Scientist: The target is 7,8-dihydroneopterin aldolase from Alteromonadaceae, an enzyme of folate biosynthesis, and the binder is a nanobody.

The target sequence: MDKIHIEGLEVFALIGVYDWEREHQQRLIVDVELCADLSMAAQTDNVDNTLNYAQIAQGIKDFAAKSQFKLIEALASHMVDWLLQSFPMLKKVRLKLSKPDILANAKNVAVEFTKEQTL

The starting nanobody: QLQLVESGGGLVQAGGSMRLSCAASGSIIDDTTGWHRQAPGKQRELVAAINSGGTGYDDSVKGRFTISRDNTKNTVYLQMNSLKVEDTAVYYCARAVMIDLRPKRYWGQGTQVTVSS

Predicted structure:
């Protein structure tokens, strides 16, 4: 399965359960694998045969900015649902959502969801 | 309340062509619309889907089936070429929307496609 990777995408969202977390958006990092058949785009060199990853990246930022989930599990899972519904060419999405600054003695805390197309 | 009505099904010989239509009672421009099929004794499976961002196809139909839409008629089409007996199924039109950041799906009644050898 061919893949497009968007790595280290910075997004801002209301996230967390504490009052101070609900007062302003927090910085999160998205790493996403977009699985699709890219053979036609590779053969034709035609942008109409591939995913617009600039549009996808902006859409991920916008989804996060609009969201009001408390848990990164909920945000990540719904973000994957949104990607699969929004881009019919996708066969599967693997998305990791990181909150790197949440634990003092850990490099990162992240959740990861993998879902297949079910349109 | 949005309604979906499929048409265009029927009997066709293997190797033949057929076009299905899905007429929606309202605008489809902001929705993802797809065709699914269910053969006897099998689970319903996605065939093809379309929205403003593009199209997607199941591998079993890629190159043979083409999905398209006419937003002025609120209609989605499935052009099926080089039909095989294994394409025999009830074909359902489905509309997928996001409600409160959650996907929801609405179905038509289905149209029978039968491919004879």
């Amino acid at each position: 399965m061919d893949k497009i990777h968007i790595e280290g995408l910075e997004v801002f969202a209301l996230i967390g359960v504490y009052d101070w977390e609900r007062e302003h958006q927090q910085r999160l990092i998205v790493d996403v694998e977009l699985c699709a058949d890219l053979s036609m785009a590779a053969q034709t060199d035609n942008v109409d045969n591939t995913l617009n990853y600039a549009q996808i990246a902006q859409g991920i930022k916008d989804f996060a900015a609009k969201s009001q989930f408390k848990l990164i599990e909920a945000l990540a899972s719904h973000m994957v649902d949104w990607l699969l519904q929004s881009f019919p060419m996708l066969k599967k999405v693997r998305l990791k959502l990181s909150k790197p600054d949440i634990l003092a003695n850990a490099k990162n805390v992240a959740v990861e969801f993998t879902k297949e197309q079910t349109l | 309340q949005l309604q979906l009505v499929e048409s265009g099904g029927g009997l066709v010989q293997a190797g033949g062509s057929m076009r299905l239509s899905c007429a929606a009672s309202g605008s489809i421009i902001d929705d993802t619309t797809g065709w699914h099929r269910q053969a006897p004794g099998k689970q319903r499976e996605l065939v093809a889907a379309i929205n403003s961002g593009g199209t997607g196809y199941d591998d079993s139909v890629k190159g043979r089936f083409t999905i398209s839409r006419d937003n002025t008629k609120n209609t989605v089409y499935l052009q099926m070429n080089s039909l095989k007996v294994e394409d025999t199924a009830v074909y359902y039109c489905a509309r997928a929307v996001m409600i409160d950041l959650r996907p929801k799906r609405y179905w038509g009644q289905g149209t029978q496609v039968t491919v004879s050898s």

Where do they meet?

Colleague: On a helical surface carrying target F63, W82 and Q85, extending to the loop at P88 and the tail ending in L119. Numbering is sequential along each chain, with no antibody scheme. Every structure and binding outcome here is computed rather than measured.

Scientist: Take the starting nanobody as the parent. Where does its CDR2 substitution Y57D belong: stronger binder, weaker binder, or no change?

Colleague: Essentially no predicted change, so the parent stays. Both tyrosine and aspartate hydrogen-bond to target K91 through their backbone, which may be why the side chain matters little.

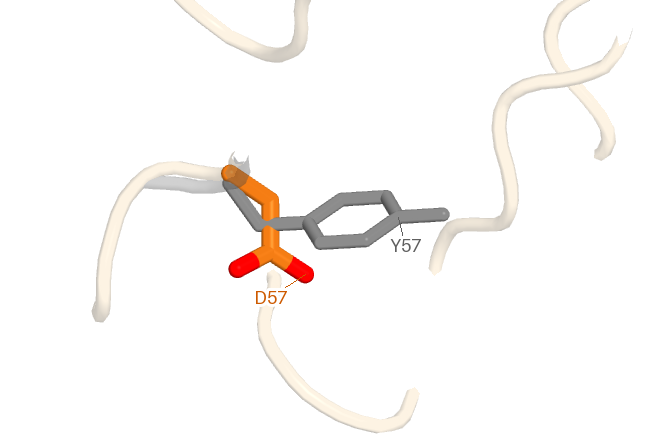
Y57D, with the old side chain gray and the new one orange; target residues, blue in close-ups, are too distant to appear here. Dashes in these pictures mark polar contacts in a single prediction; only those that persist from model to model count as bonds in the text.

Scientist: Can the T32E variant, in CDR1, out-bind the parent?

Colleague: No, it is predicted to fall far short. Binder T32 hydrogen-bonds to the backbone of target Q85 and rests against L119. The variant has no reliable pose; a long, charged glutamate probably fits poorly so close to the target backbone.

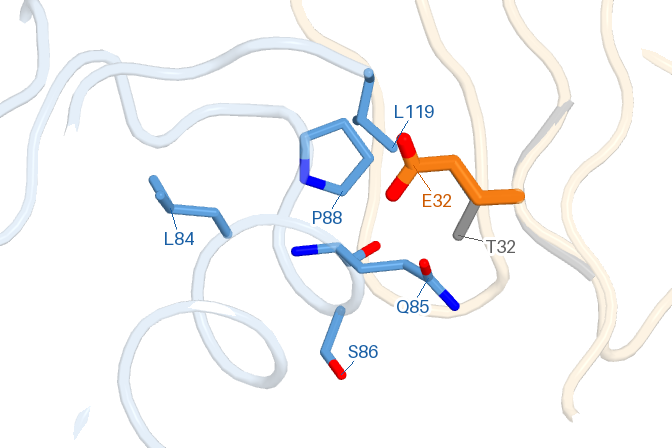
T32E laid onto the parent's pose, with target L84, Q85, S86, P88 and L119.

Scientist: Does T32N bring about stronger binding than the parent's?

Colleague: No, predicted binding weakens sharply, and the nanobody's placement becomes uncertain. Asparagine can form hydrogen bonds, but may be unable to serve both target Q85 and L119 as threonine's hydroxyl and methyl can.

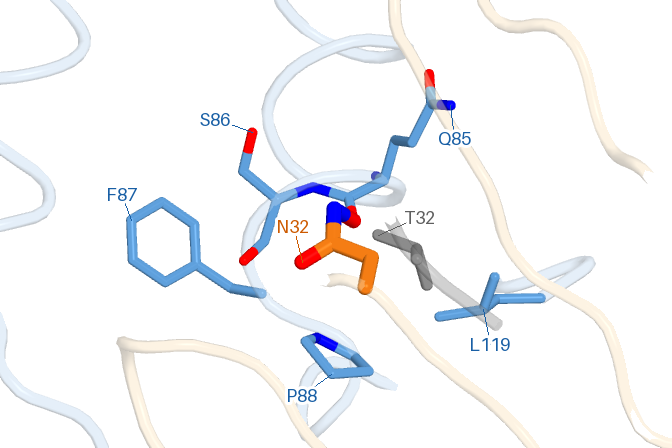
T32N beside target Q85, S86, F87, P88 and L119.

Scientist: Following A49W in CDR2, how does the binder compare with the parent?

Colleague: It is expected to bind far worse. The alanine nestles against target P88 and L119, whereas tryptophan yields no dependable arrangement. Its large indole presumably crowds a space suited to a methyl group.

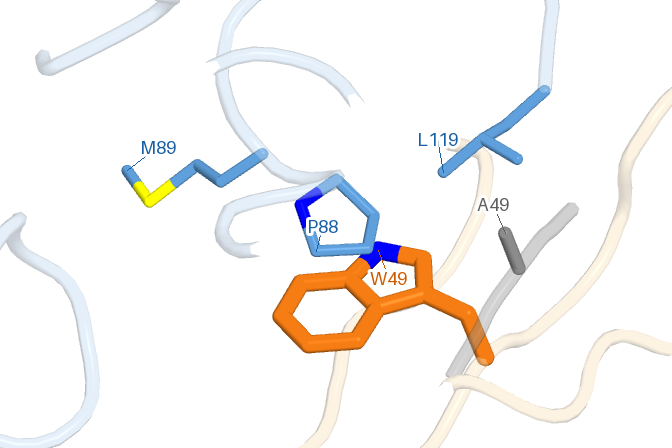
A49W with target P88, M89 and L119.

Scientist: How would you sort N51Q, also in CDR2: stronger, weaker or unchanged?

Colleague: Much weaker, by prediction. Binder N51 hydrogen-bonds to the backbone of target Q85 and S86 and leans on P88. Glutamine keeps the amide, yet no convincing complex emerges. Its extra methylene may carry that amide past its partners.

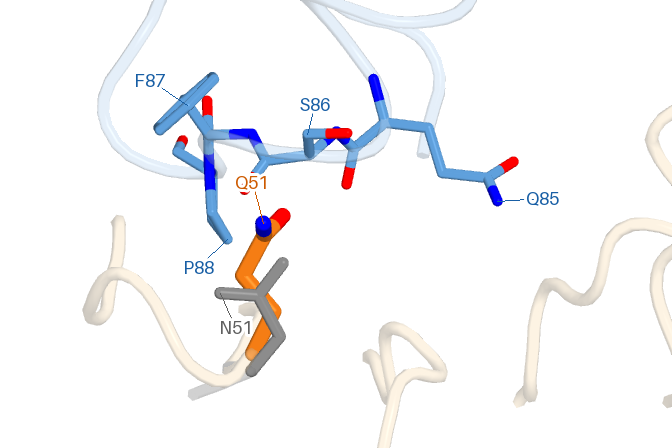
N51Q superimposed on the parent's pose, near target Q85, S86, F87 and P88.

Scientist: Can N51D beat the parent?

Colleague: No, its computed binding is far poorer, with no trustworthy pose. Aspartate matches asparagine's size but replaces a hydrogen-bond donor with a negative charge. Together, the two variants suggest that the target backbone at Q85 and S86 needs a donor at just the reach of asparagine.

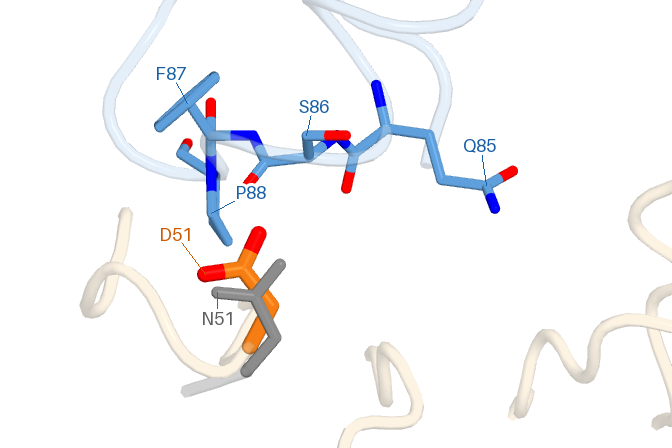
N51D placed on the parent's pose, near target Q85, S86, F87 and P88.

Scientist: Do I50F in CDR2 and V97W in CDR3 together strengthen binding?

Colleague: No, modelled binding weakens. Binder position 50 only grazes target P88 with either residue. V97's backbone hydrogen bond to target Q85 disappears, and tryptophan hardly reaches that residue. Binder T32 gains a hydrogen bond to Q85, while A96 trades its packing there for one through its backbone. The contacts are reshuffled, and neither substitution can be blamed alone.

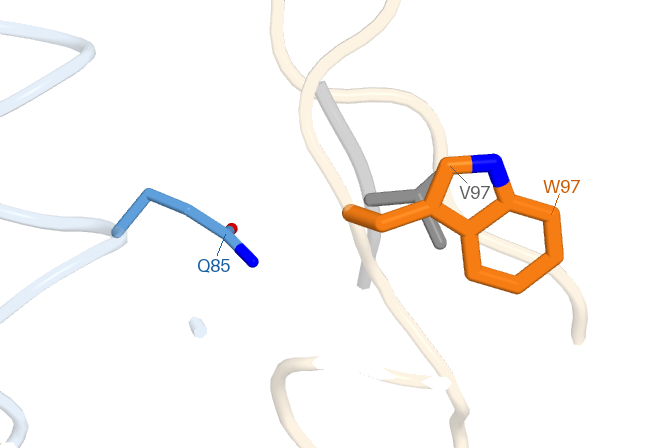
V97W beside target Q85.

Scientist: After T32S, how does binding compare with the parent's?

Colleague: It is predicted to be far worse, and the complex has no settled geometry. Serine retains a hydroxyl that could bond to target Q85 but lacks the methyl. That suggests threonine's branch matters, perhaps by touching target L119 or orienting the hydroxyl.

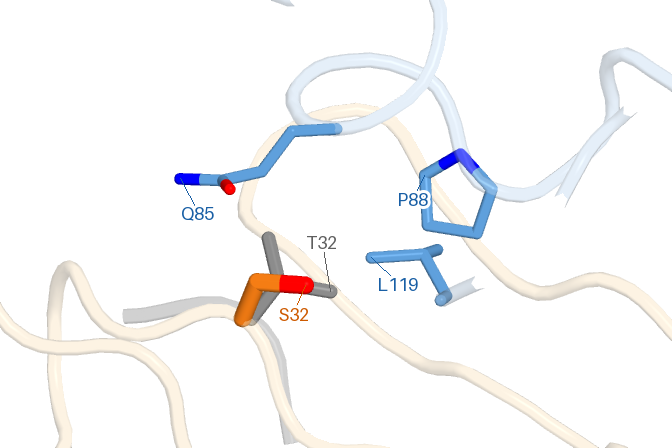
T32S overlaid on the parent's pose, with target Q85, P88 and L119.

Scientist: Which bin takes G53Q in CDR2 with L101F in CDR3: stronger, weaker or no change?

Colleague: Stronger in the prediction, and this variant becomes the parent. Binder G53 has no steady contact, whereas glutamine hydrogen-bonds to target Q55 and lies against F87. Phenylalanine keeps leucine's contacts with target F63, S67 and F69 and adds K66. A new polar anchor and a ring among aromatic neighbours are both plausible gains, but their effects aren't separated here.

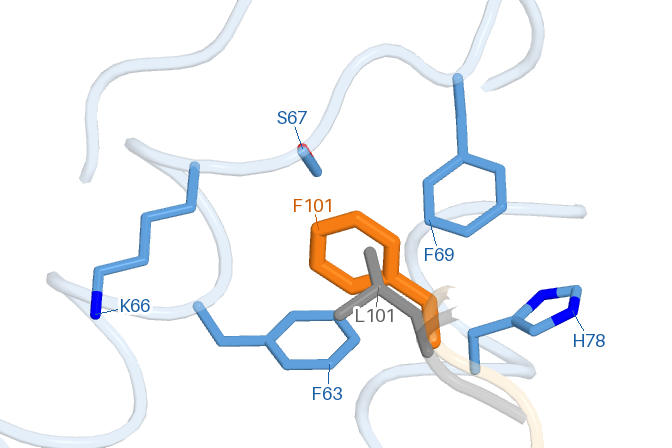
L101F among target F63, K66, S67, F69 and H78.

Scientist: Can G56A, in CDR2, out-bind this new parent?

Colleague: No, it is expected to fall short. Glycine only brushes target P88 and M89. Alanine presses against P88, but neighbouring binder Y57 loses its backbone hydrogen bond to target K91. Even a methyl may displace this stretch of backbone.

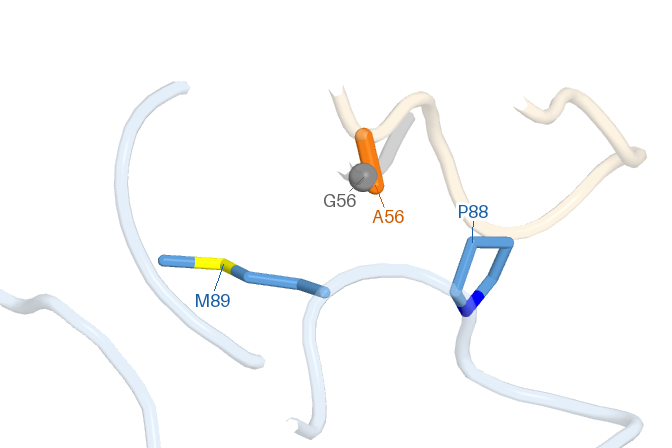
G56A next to target P88 and M89.

Scientist: Does G56D with Y57K produce stronger binding?

Colleague: No, computed binding drops steeply. The parent's light touch on target P88 and M89 and its bond to K91 give way to an uncertain pose. Crowding at binder position 56 would fit the alanine result, though either new charge could contribute.

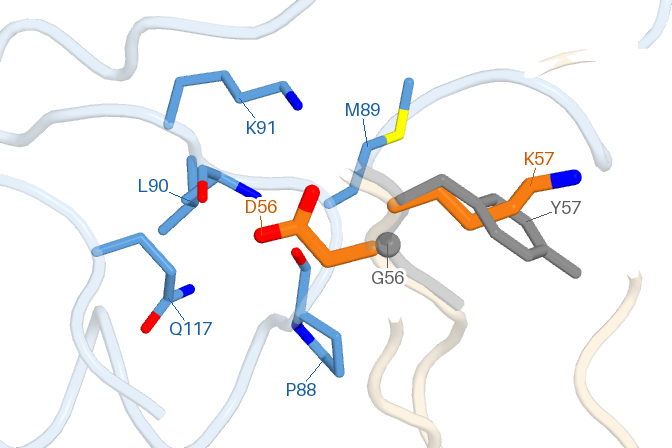
G56D and Y57K laid onto the parent's pose, with target P88, M89, L90, K91 and Q117.

Scientist: Following I50V and F101N, how does the binder compare?

Colleague: It is predicted to bind comparably, so the parent is kept. Valine, like isoleucine, scarcely meets target P88. Asparagine gives up the ring's contacts with target F63, K66 and S67, keeps F69 and adds H78. The ring therefore seems dispensable, hinting that binder Q53 matters in the earlier gain, although neither pair isolates a substitution.

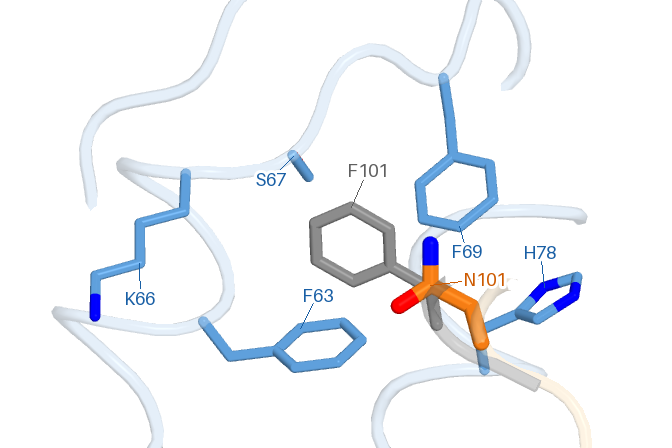
F101N among target F63, K66, S67, F69 and H78.

Scientist: Is G56E with Y57T a stronger binder, a weaker one, or no different?

Colleague: A far weaker one, as modelled. No reliable pose shows what becomes of the contacts with target P88, M89 and K91. The threonine's share is unknown, but losing binder G56 again accompanies a setback, consistent with little room there.

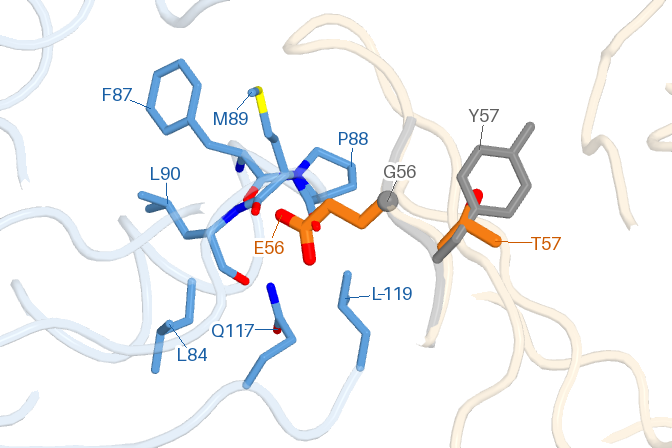
G56E and Y57T set on the parent's pose, with target residues including F87, P88, M89 and L90.

Scientist: Can the CDR3 variant R105L outdo the parent?

Colleague: No, its predicted binding is weaker. Arginine hydrogen-bonds to the backbone of target T118 and lies along L119; leucine only skims L119. Binder F101 picks up target H78, and a backbone bond to target Q85 shifts from binder V97 to A96. Leucine probably lacks the reach and donors to hold the target's tail.

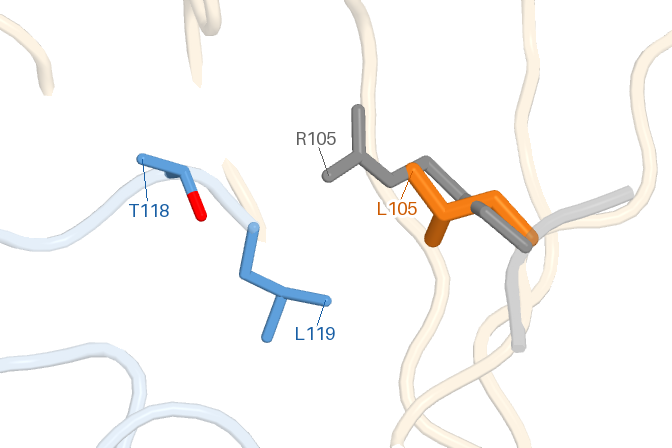
R105L beside target T118 and L119.

Scientist: Does G54R, in CDR2, lead to stronger binding?

Colleague: No, binding is expected to weaken greatly. Glycine sits just at the edge of target P88, and the arginine variant cannot be placed with confidence. That faint contact doesn't explain the loss; the loop may need glycine's small size or flexibility.

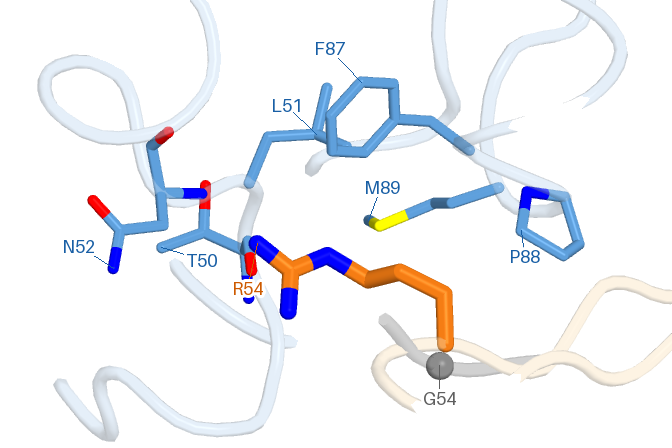
G54R overlaid on the parent's pose, near target T50, L51, N52, F87, P88 and M89.

Scientist: With R102L in CDR3, how does the binder measure up to the parent?

Colleague: Its computed binding is about the same, and the parent stays. Either side chain makes only glancing contact with target H78, so the charge appears to contribute little.

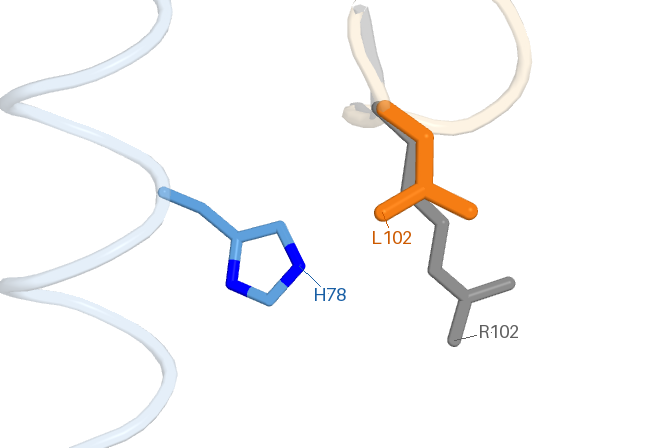
R102L near target H78.

Scientist: And P103L, in CDR3: stronger, weaker or unchanged?

Colleague: Far stronger, by prediction, so it is carried forward. Proline contacts target D81, while leucine spans both D81 and Q85. Binder T32 gains packing and a hydrogen bond with Q85, and framework L46 reaches target Q117. In exchange, binder H36 loses its bond to the backbone of target L119, and binder A96's packing and V97's backbone bond at Q85 go too. Leucine may cover the helix better, or removing proline may let the loop settle differently.

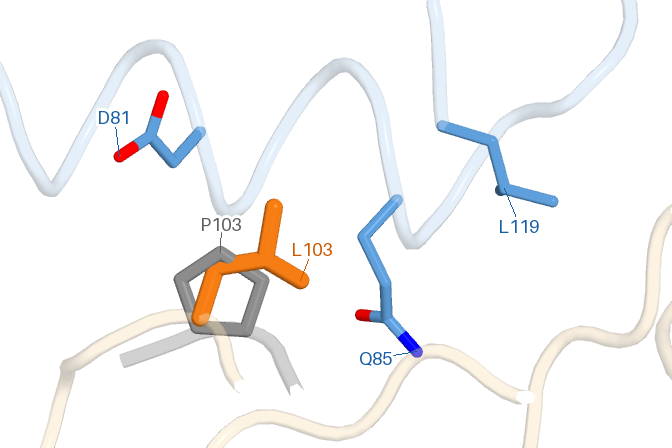
P103L with target D81, Q85 and L119.

Scientist: Which design is best overall?

Colleague: The one carrying G53Q, L101F and P103L. It is predicted to bind far better than the start, with a confidently modelled interface.

Its sequence: QLQLVESGGGLVQAGGSMRLSCAASGSIIDDTTGWHRQAPGKQRELVAAINSQGTGYDDSVKGRFTISRDNTKNTVYLQMNSLKVEDTAVYYCARAVMIDFRLKRYWGQGTQVTVSS

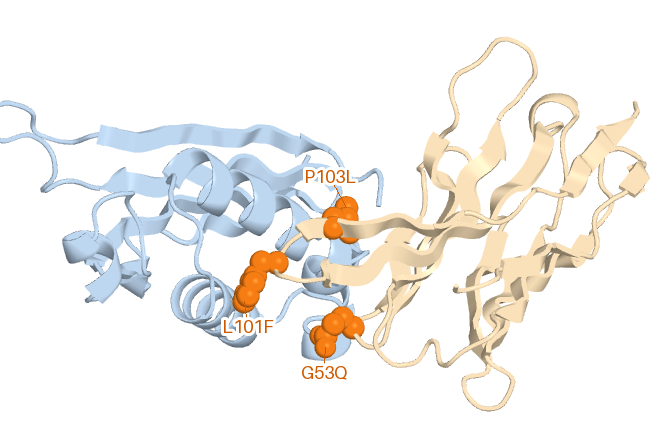
The final complex, with the target pale blue, the binder pale orange, and the G53Q, L101F and P103L side chains as orange spheres.

Scientist: So what does this target want from a binder?

Colleague: The predictions favor short, precisely fitting polar residues against the backbone of target Q85 and S86: threonine at binder position 32 and asparagine at 51. They favor small residues near target P88, namely binder A49, G54 and G56, along with leucine at 103 over target D81 and Q85, and a long hydrogen-bond donor, binder R105, at the target's tail.

Around that core, binder Q53 reaches target Q55 and F87, and binder M98 and F101 cover the aromatic patch of target F63, F69 and W82. Framework D59 and K62 form salt bridges with target K91 and D37, respectively, though no variant tests them. Binder positions 57, 101 and 102 appear more forgiving. The predictions argue against adding bulk at 49, 54 or 56, trading R105 for a shorter hydrophobic residue, and even conservative substitutions at 32 and 51.